# Side-chain changes at the interface of a minibinder with a Dokdonia DUF4249 protein

The starting design was a helical minibinder of 69 residues, modelled with its fourth helix lying across a hydrophobic face of a DUF4249 family protein from Dokdonia. Every effect on binding described here was a prediction drawn from computed structures, and nothing was measured.

Target sequence: MKSLPIKRYLSCLSLAAFLFLSCVDDVDFDRLDEVVLTPRFDIDLLFFSINYTSLSNEEIVNSQIILRDTTELNFLDDEVTQENLVEIAISYKATNTFNHSITNRAAFLNQNGDVEYEITFPVSGSSDGTPVVTEFTEVIEAQNLENIRNSIQLANEVIISAGTLPQSGELNLQSKAIYSLEFSDL

Starting binder sequence: QRYYYKYDWYTISEEAFEQLLRIAKELGGDSDEMRELIEKMYKAVEKGNQIEYFFYYLEFIKLIRKWRQ

The binder's Phe54, Tyr57, Leu58 and Ile61 covered a surface that included the target's Phe41, Phe75, Val80 and Phe183. Binder residues 9 to 11 ran beside the target's strands, while the second helix met its Val35 and Leu37. Each variant was built from and compared with the reference, the best design up to that point.

## The fourth helix and the strand edge

The first variant changed tyrosine 53 to phenylalanine and tryptophan 67 to methionine. Predicted affinity held steady. Phe53 still rested on the target's Phe41, suggesting that the hydroxyl was dispensable, while Met67 gave up the contact with its Phe29. The starting design remained the reference.

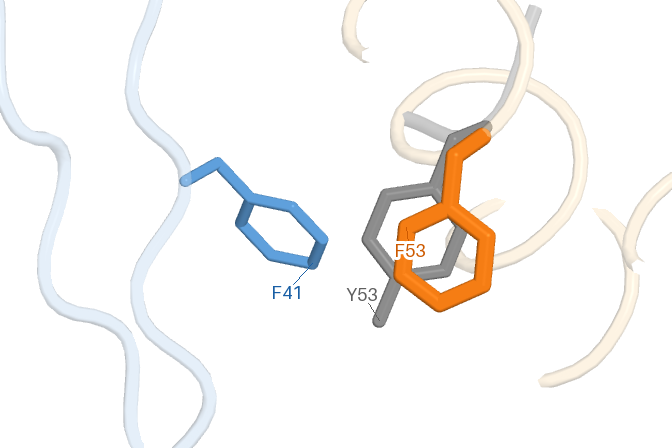
Tyrosine 53 to phenylalanine beside the target's Phe41, with the old binder overlaid on the new pose (old side chain gray, new orange, target blue). These views use one predicted model apiece and draw its polar contacts as dashes; a bond that most other predictions lack is treated as absent in the text.

Changing tyrosine 10 to methionine and arginine 65 to histidine also left predicted affinity level. Hydrogen bonds to the target's Asp44 and Asn84 disappeared, but flexible Met10 spread over its Asp42 and Ile43, perhaps compensating. Neither edit was kept.

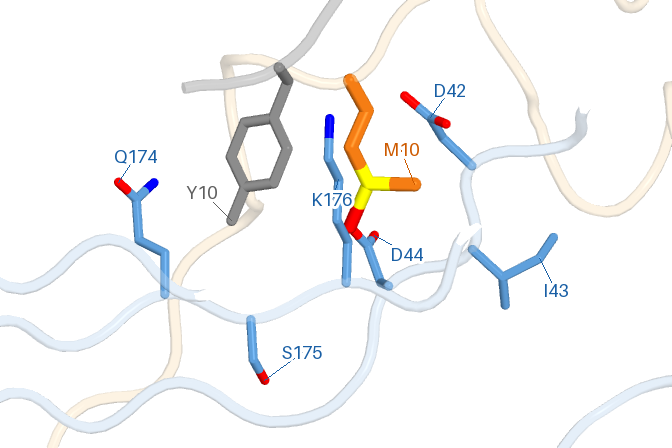
Tyrosine 10 to methionine, with the target's Asp42, Ile43, Asp44 and Lys176.

The next variant combined tyrosine 10 to phenylalanine, phenylalanine 54 to tyrosine, phenylalanine 55 to tryptophan and isoleucine 61 to methionine. Predicted affinity fell sharply. Phe10 left the interface, Tyr54 no longer reached the target's Tyr179 and Leu181, and Trp55 moved from its Phe75 to Asp78. The enlarged side chains may have fitted the hydrophobic face poorly.

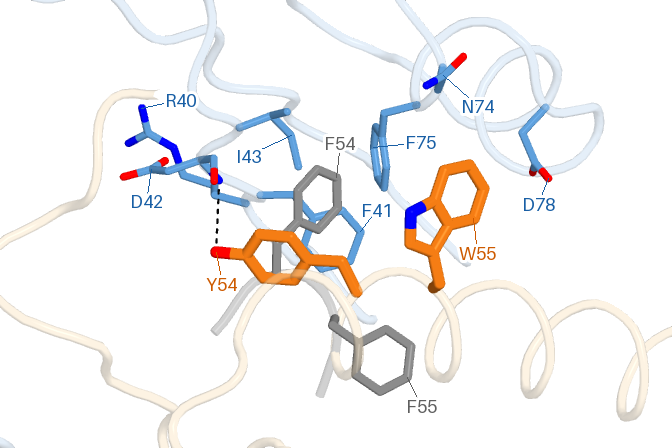
Phenylalanine 54 to tyrosine and phenylalanine 55 to tryptophan, near the target's Phe41, Phe75 and Asp78.

With tryptophan 9 to glutamate, glutamate 26 to serine, lysine 62 to arginine and arginine 68 to lysine, predicted affinity hardly moved. Tryptophan's packing on the target's strands vanished, as did salt bridges to its Arg31 and Asp33, but Arg62 preserved the bridge to Asp78. New contacts from the binder's Tyr5 and Tyr7 may have offset the losses. The reference stood.

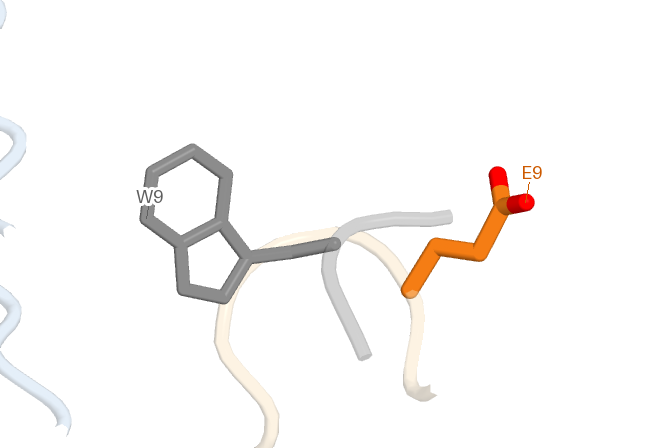
Tryptophan 9 to glutamate, with the old binder overlaid on the new pose and no target residue near enough to draw.

## The middle helices and the aromatic face

Alanine 16 to serine was paired with arginine 35 to tyrosine, and predicted affinity rose. Neither new side chain touched the target consistently, so direct contacts did not explain the gain. In the shifted pose, the binder's Leu20 reached the target's Leu37, and its Arg65 formed a salt bridge with the target's Glu83. This variant became the reference.

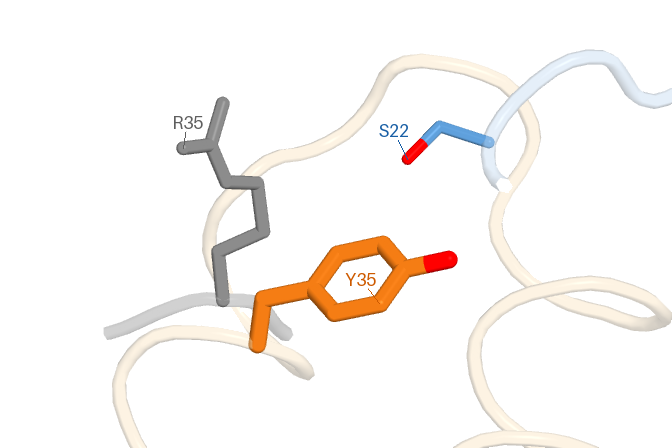
Arginine 35 to tyrosine, with the target's Ser22.

After methionine 34 to leucine and phenylalanine 54 to alanine, predicted affinity was essentially unchanged. Position 34 stayed outside the interface. Ala54 retained the target's Phe41 and Phe75 but lost Ile43, Tyr179 and Leu181, which suggested that the ring's longer reach was optional. The edits were not retained.

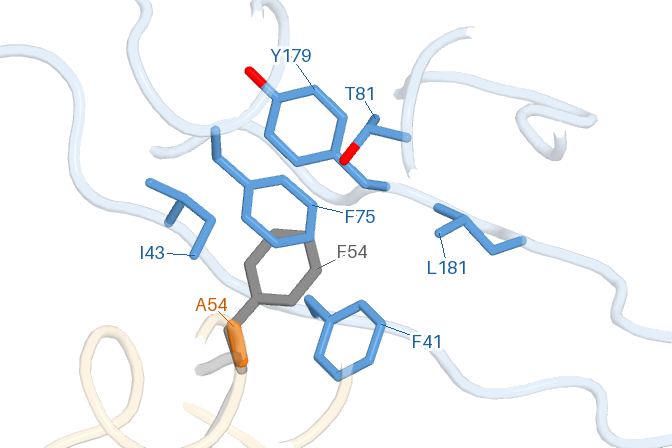
Phenylalanine 54 to alanine, with the target's Phe41, Ile43 and Phe75.

Tyrosine 5 to glutamine, threonine 11 to serine, glycine 29 to alanine and phenylalanine 54 to arginine together brought a steep fall in predicted affinity. Arg54 hydrogen-bonded to the target's Tyr179, but the target's Phe75 lost its packing with binder positions 51, 54 and 58. A charge among these nonpolar groups was plausibly costly, although Gln5 also lost the target's Gln174.

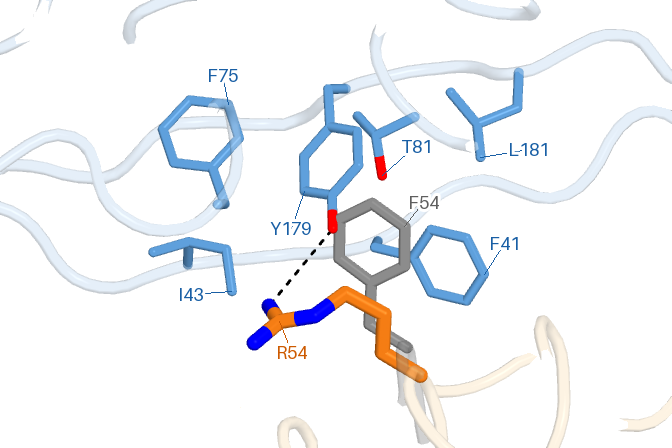
Phenylalanine 54 to arginine, with the target's Phe41, Phe75 and Tyr179.

Another variant carried tyrosine 5 to phenylalanine, glutamate 15 to isoleucine, isoleucine 23 to valine and lysine 25 to glutamine. Predicted affinity fell far below the reference. The binder adopted a different pose, with the shorter Val23 on the target's Phe29 instead of Leu32 and Leu37, and Phe5 bonded through its backbone to the target's Val36. No single edit could be blamed.

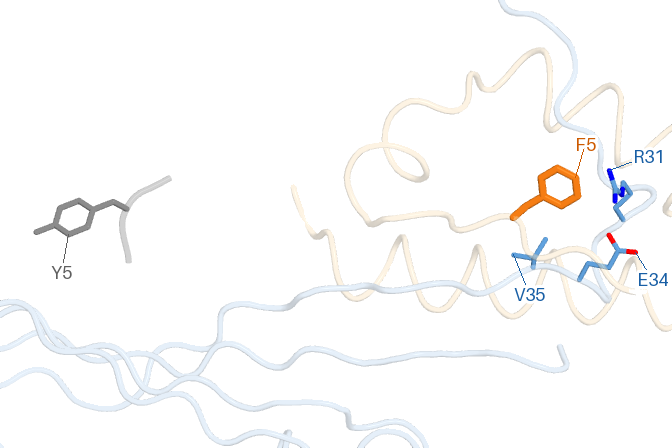
Tyrosine 5 to phenylalanine near the target's Arg31, Glu34 and Val35, with the old binder overlaid on the new pose.

## The length of the fourth helix

Tyrosine 3 to phenylalanine, tyrosine 53 to phenylalanine, phenylalanine 54 to arginine and arginine 68 to lysine were made together. Predicted affinity fell heavily, and the binder could not be placed reliably. Since Phe53 and Lys68 had been tolerated earlier, Arg54 was the likeliest cause, though this remained an inference.

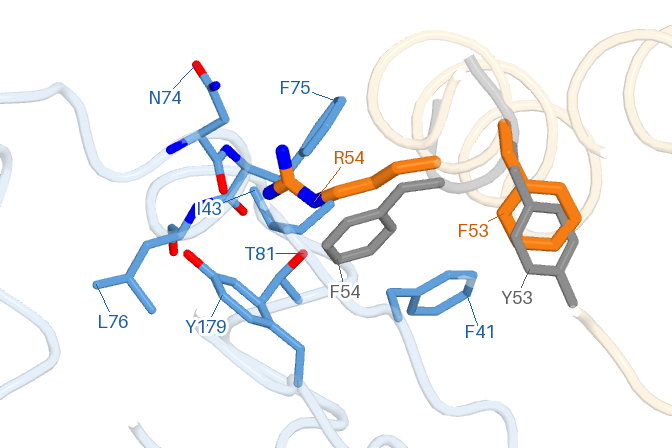
Phenylalanine 54 to arginine and tyrosine 53 to phenylalanine, overlaid on the reference pose near the target's Phe41 and Phe75.

A large fall in predicted affinity followed glutamate 26 to tryptophan, leucine 58 to glutamate, isoleucine 61 to phenylalanine and isoleucine 64 to methionine. The pose was too uncertain to assign contacts. Leu58 had lain against the target's Phe75, Asp78 and Val80, where a carboxylate would probably face both burial and charge repulsion.

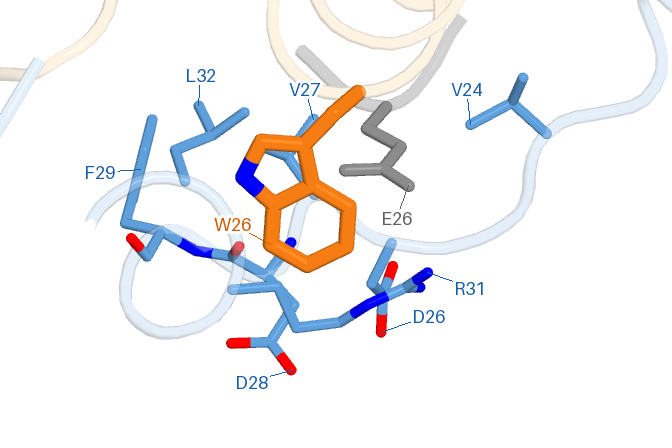
Glutamate 26 to tryptophan, overlaid on the reference pose near the target's Val27, Asp28 and Leu32.

When glutamate 15 to methionine, glycine 28 to lysine, phenylalanine 54 to serine and arginine 65 to serine were combined, predicted affinity fell markedly. Ser65 lost the links to the target's Glu83 and Asn84. Ser54 touched the same two target rings as alanine had, so any cost there may have come from placing a hydroxyl in nonpolar surroundings.

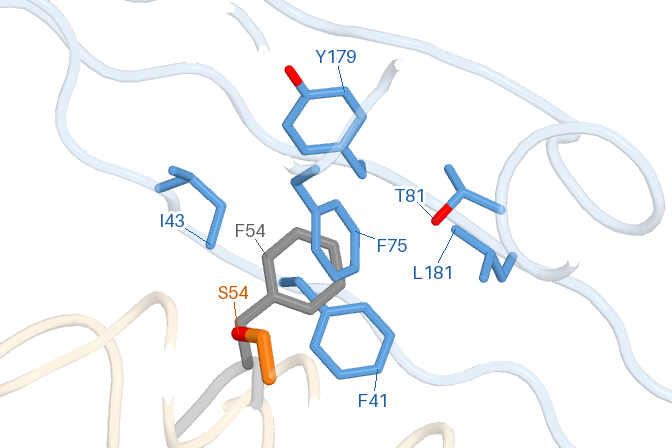
Phenylalanine 54 to serine, with the target's Phe41, Ile43 and Phe75.

## The strand edge and its neighbouring aromatics

The following variant introduced tyrosine 3 to leucine, tryptophan 9 to histidine, threonine 11 to arginine and leucine 27 to phenylalanine. Predicted affinity fell, though more moderately. Backbone hydrogen bonds from positions 9 and 11 to the target's Lys176 and Asp42 were lost, and the binder's Tyr10 left the target's Asp44. This segment appeared to have lifted away.

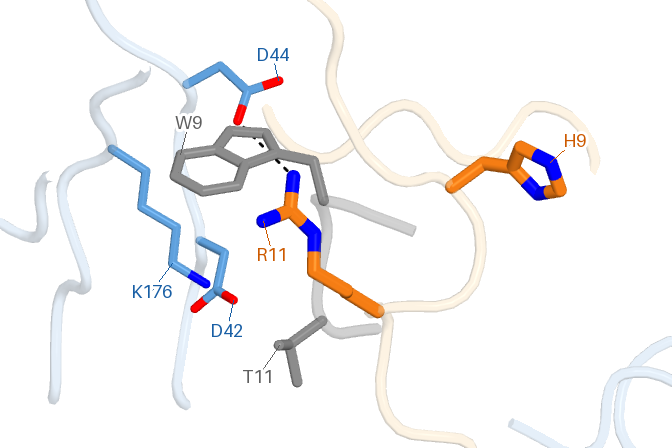
Tryptophan 9 to histidine and threonine 11 to arginine near the target's Asp42, Asp44 and Lys176, with the old binder overlaid on the new pose.

For arginine 22 to tryptophan, tyrosine 53 to glutamate, phenylalanine 54 to leucine and phenylalanine 55 to arginine, the fall in predicted affinity was large. Glu53 only grazed the target's Phe41, Arg55 abandoned its Phe75, and Leu54 retained just those two rings. Trading aromatics for charges probably outweighed any relief from removing Arg22 near the target's Arg31.

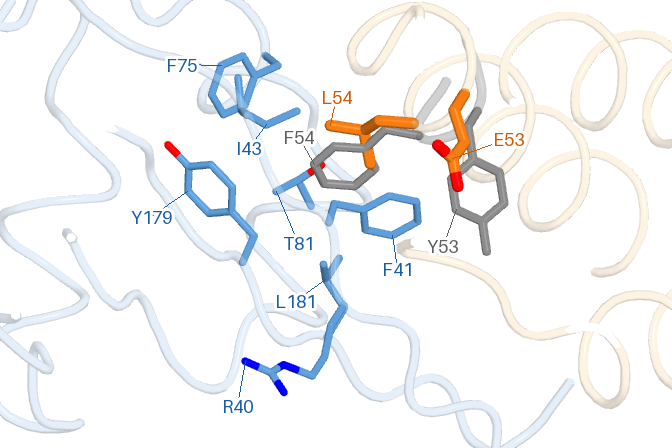
Phenylalanine 54 to leucine and tyrosine 53 to glutamate, with the target's Phe41, Ile43 and Phe75.

Tryptophan 9 to glutamate, threonine 11 to lysine, glutamate 15 to isoleucine and phenylalanine 54 to alanine left predicted affinity about where it was. Positions 9 to 11 again lost their hold, so that loss alone seemed insufficient to explain the earlier decline. Ala54 kept both target rings, and the binder's Phe55 gained the target's Asn74 and Asp78. The reference was unchanged.

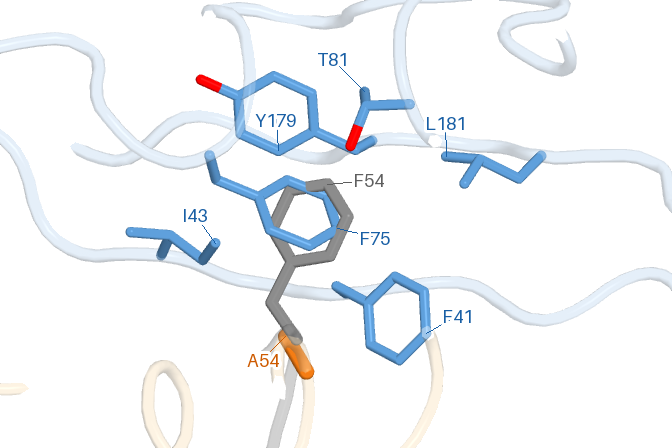
Phenylalanine 54 to alanine, with the target's Phe41, Phe75 and Leu181.

## The surface around the target's C-terminus

With tyrosine 7 to asparagine, glutamate 15 to glutamine, isoleucine 64 to threonine and arginine 68 to phenylalanine, predicted affinity fell substantially. Thr64 scarcely reached the target's terminal Leu186. Phe68 packed against that residue but lost the hydrogen bond to its backbone and the salt bridge to the target's Asp33. Lysine had preserved the hydrogen bond, suggesting that a positively charged donor suited this site.

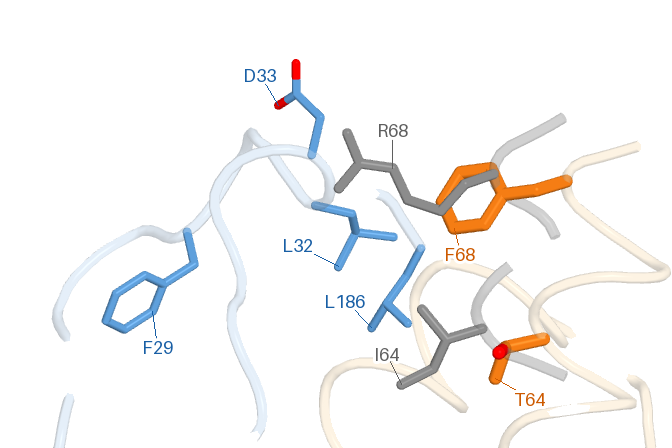
Arginine 68 to phenylalanine and isoleucine 64 to threonine, with the target's Leu32, Asp33 and Leu186.

Arginine 2 to asparagine, isoleucine 23 to phenylalanine, phenylalanine 54 to alanine and lysine 62 to arginine formed another variant. Predicted affinity rose, and all four edits were carried forward. Phe23 kept the target's Leu32 and Leu37 and added Val35 and Leu186. Arg62 maintained the bridge to the target's Asp78, whereas Asn2 lost one to its Asp69. Because Ala54 and Arg62 had appeared in neutral variants, the broader packing of Phe23 was a plausible source of the gain, but it was never tested alone.

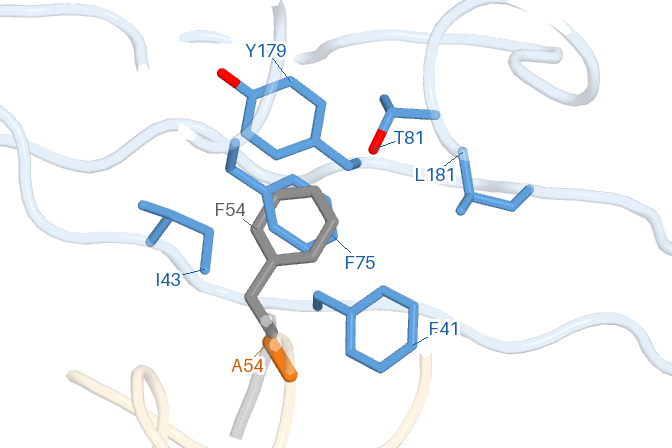
Phenylalanine 54 to alanine, with the target's Phe41, Phe75 and Tyr179.

## The assembled interface

This last variant was the best overall, with a confidently modelled interface and a predicted affinity far above that of the starting design. It carried Asn2, Ser16, Phe23, Tyr35, Ala54 and Arg62. The target's N-terminal helix also lay against the binder, whose Tyr35 now met the target's Leu19 and Phe20.

Final binder sequence: QNYYYKYDWYTISEESFEQLLRFAKELGGDSDEMYELIEKMYKAVEKGNQIEYAFYYLEFIRLIRKWRQ

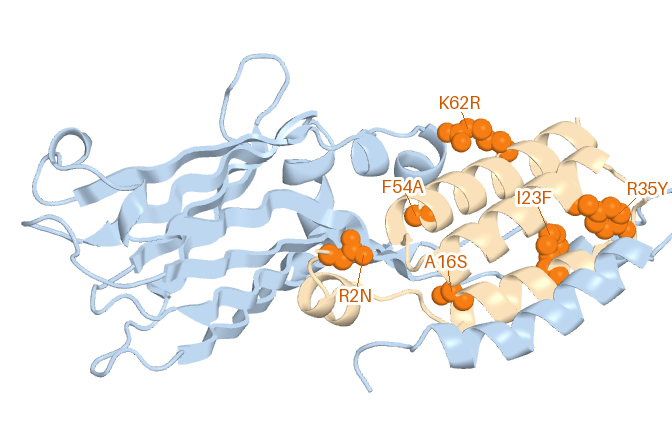
The final complex, with the target pale blue, the binder pale orange and side chains differing from the start as orange spheres.

The predictions favored a nonpolar fourth helix against the target's Phe41, Phe75, Val80 and Phe183, with aromatics at binder positions 53, 55 and 57 and aliphatic side chains at 58 and 61. Position 54 accepted alanine or phenylalanine, whereas every variant with tyrosine, arginine, serine or leucine there fared much worse, always alongside other edits. A large hydrophobic side chain at 23 appeared to suit the target's Leu32, Val35, Leu37 and Leu186.

At the rim, the models favored positive side chains at binder positions 62 and 68, near the target's Asp78, Asp33 and C-terminus, while positions 9 to 11 were more forgiving. The changes they most consistently disfavored were combinations that put charge at binder positions 53, 54, 55 or 58, on the hydrophobic face.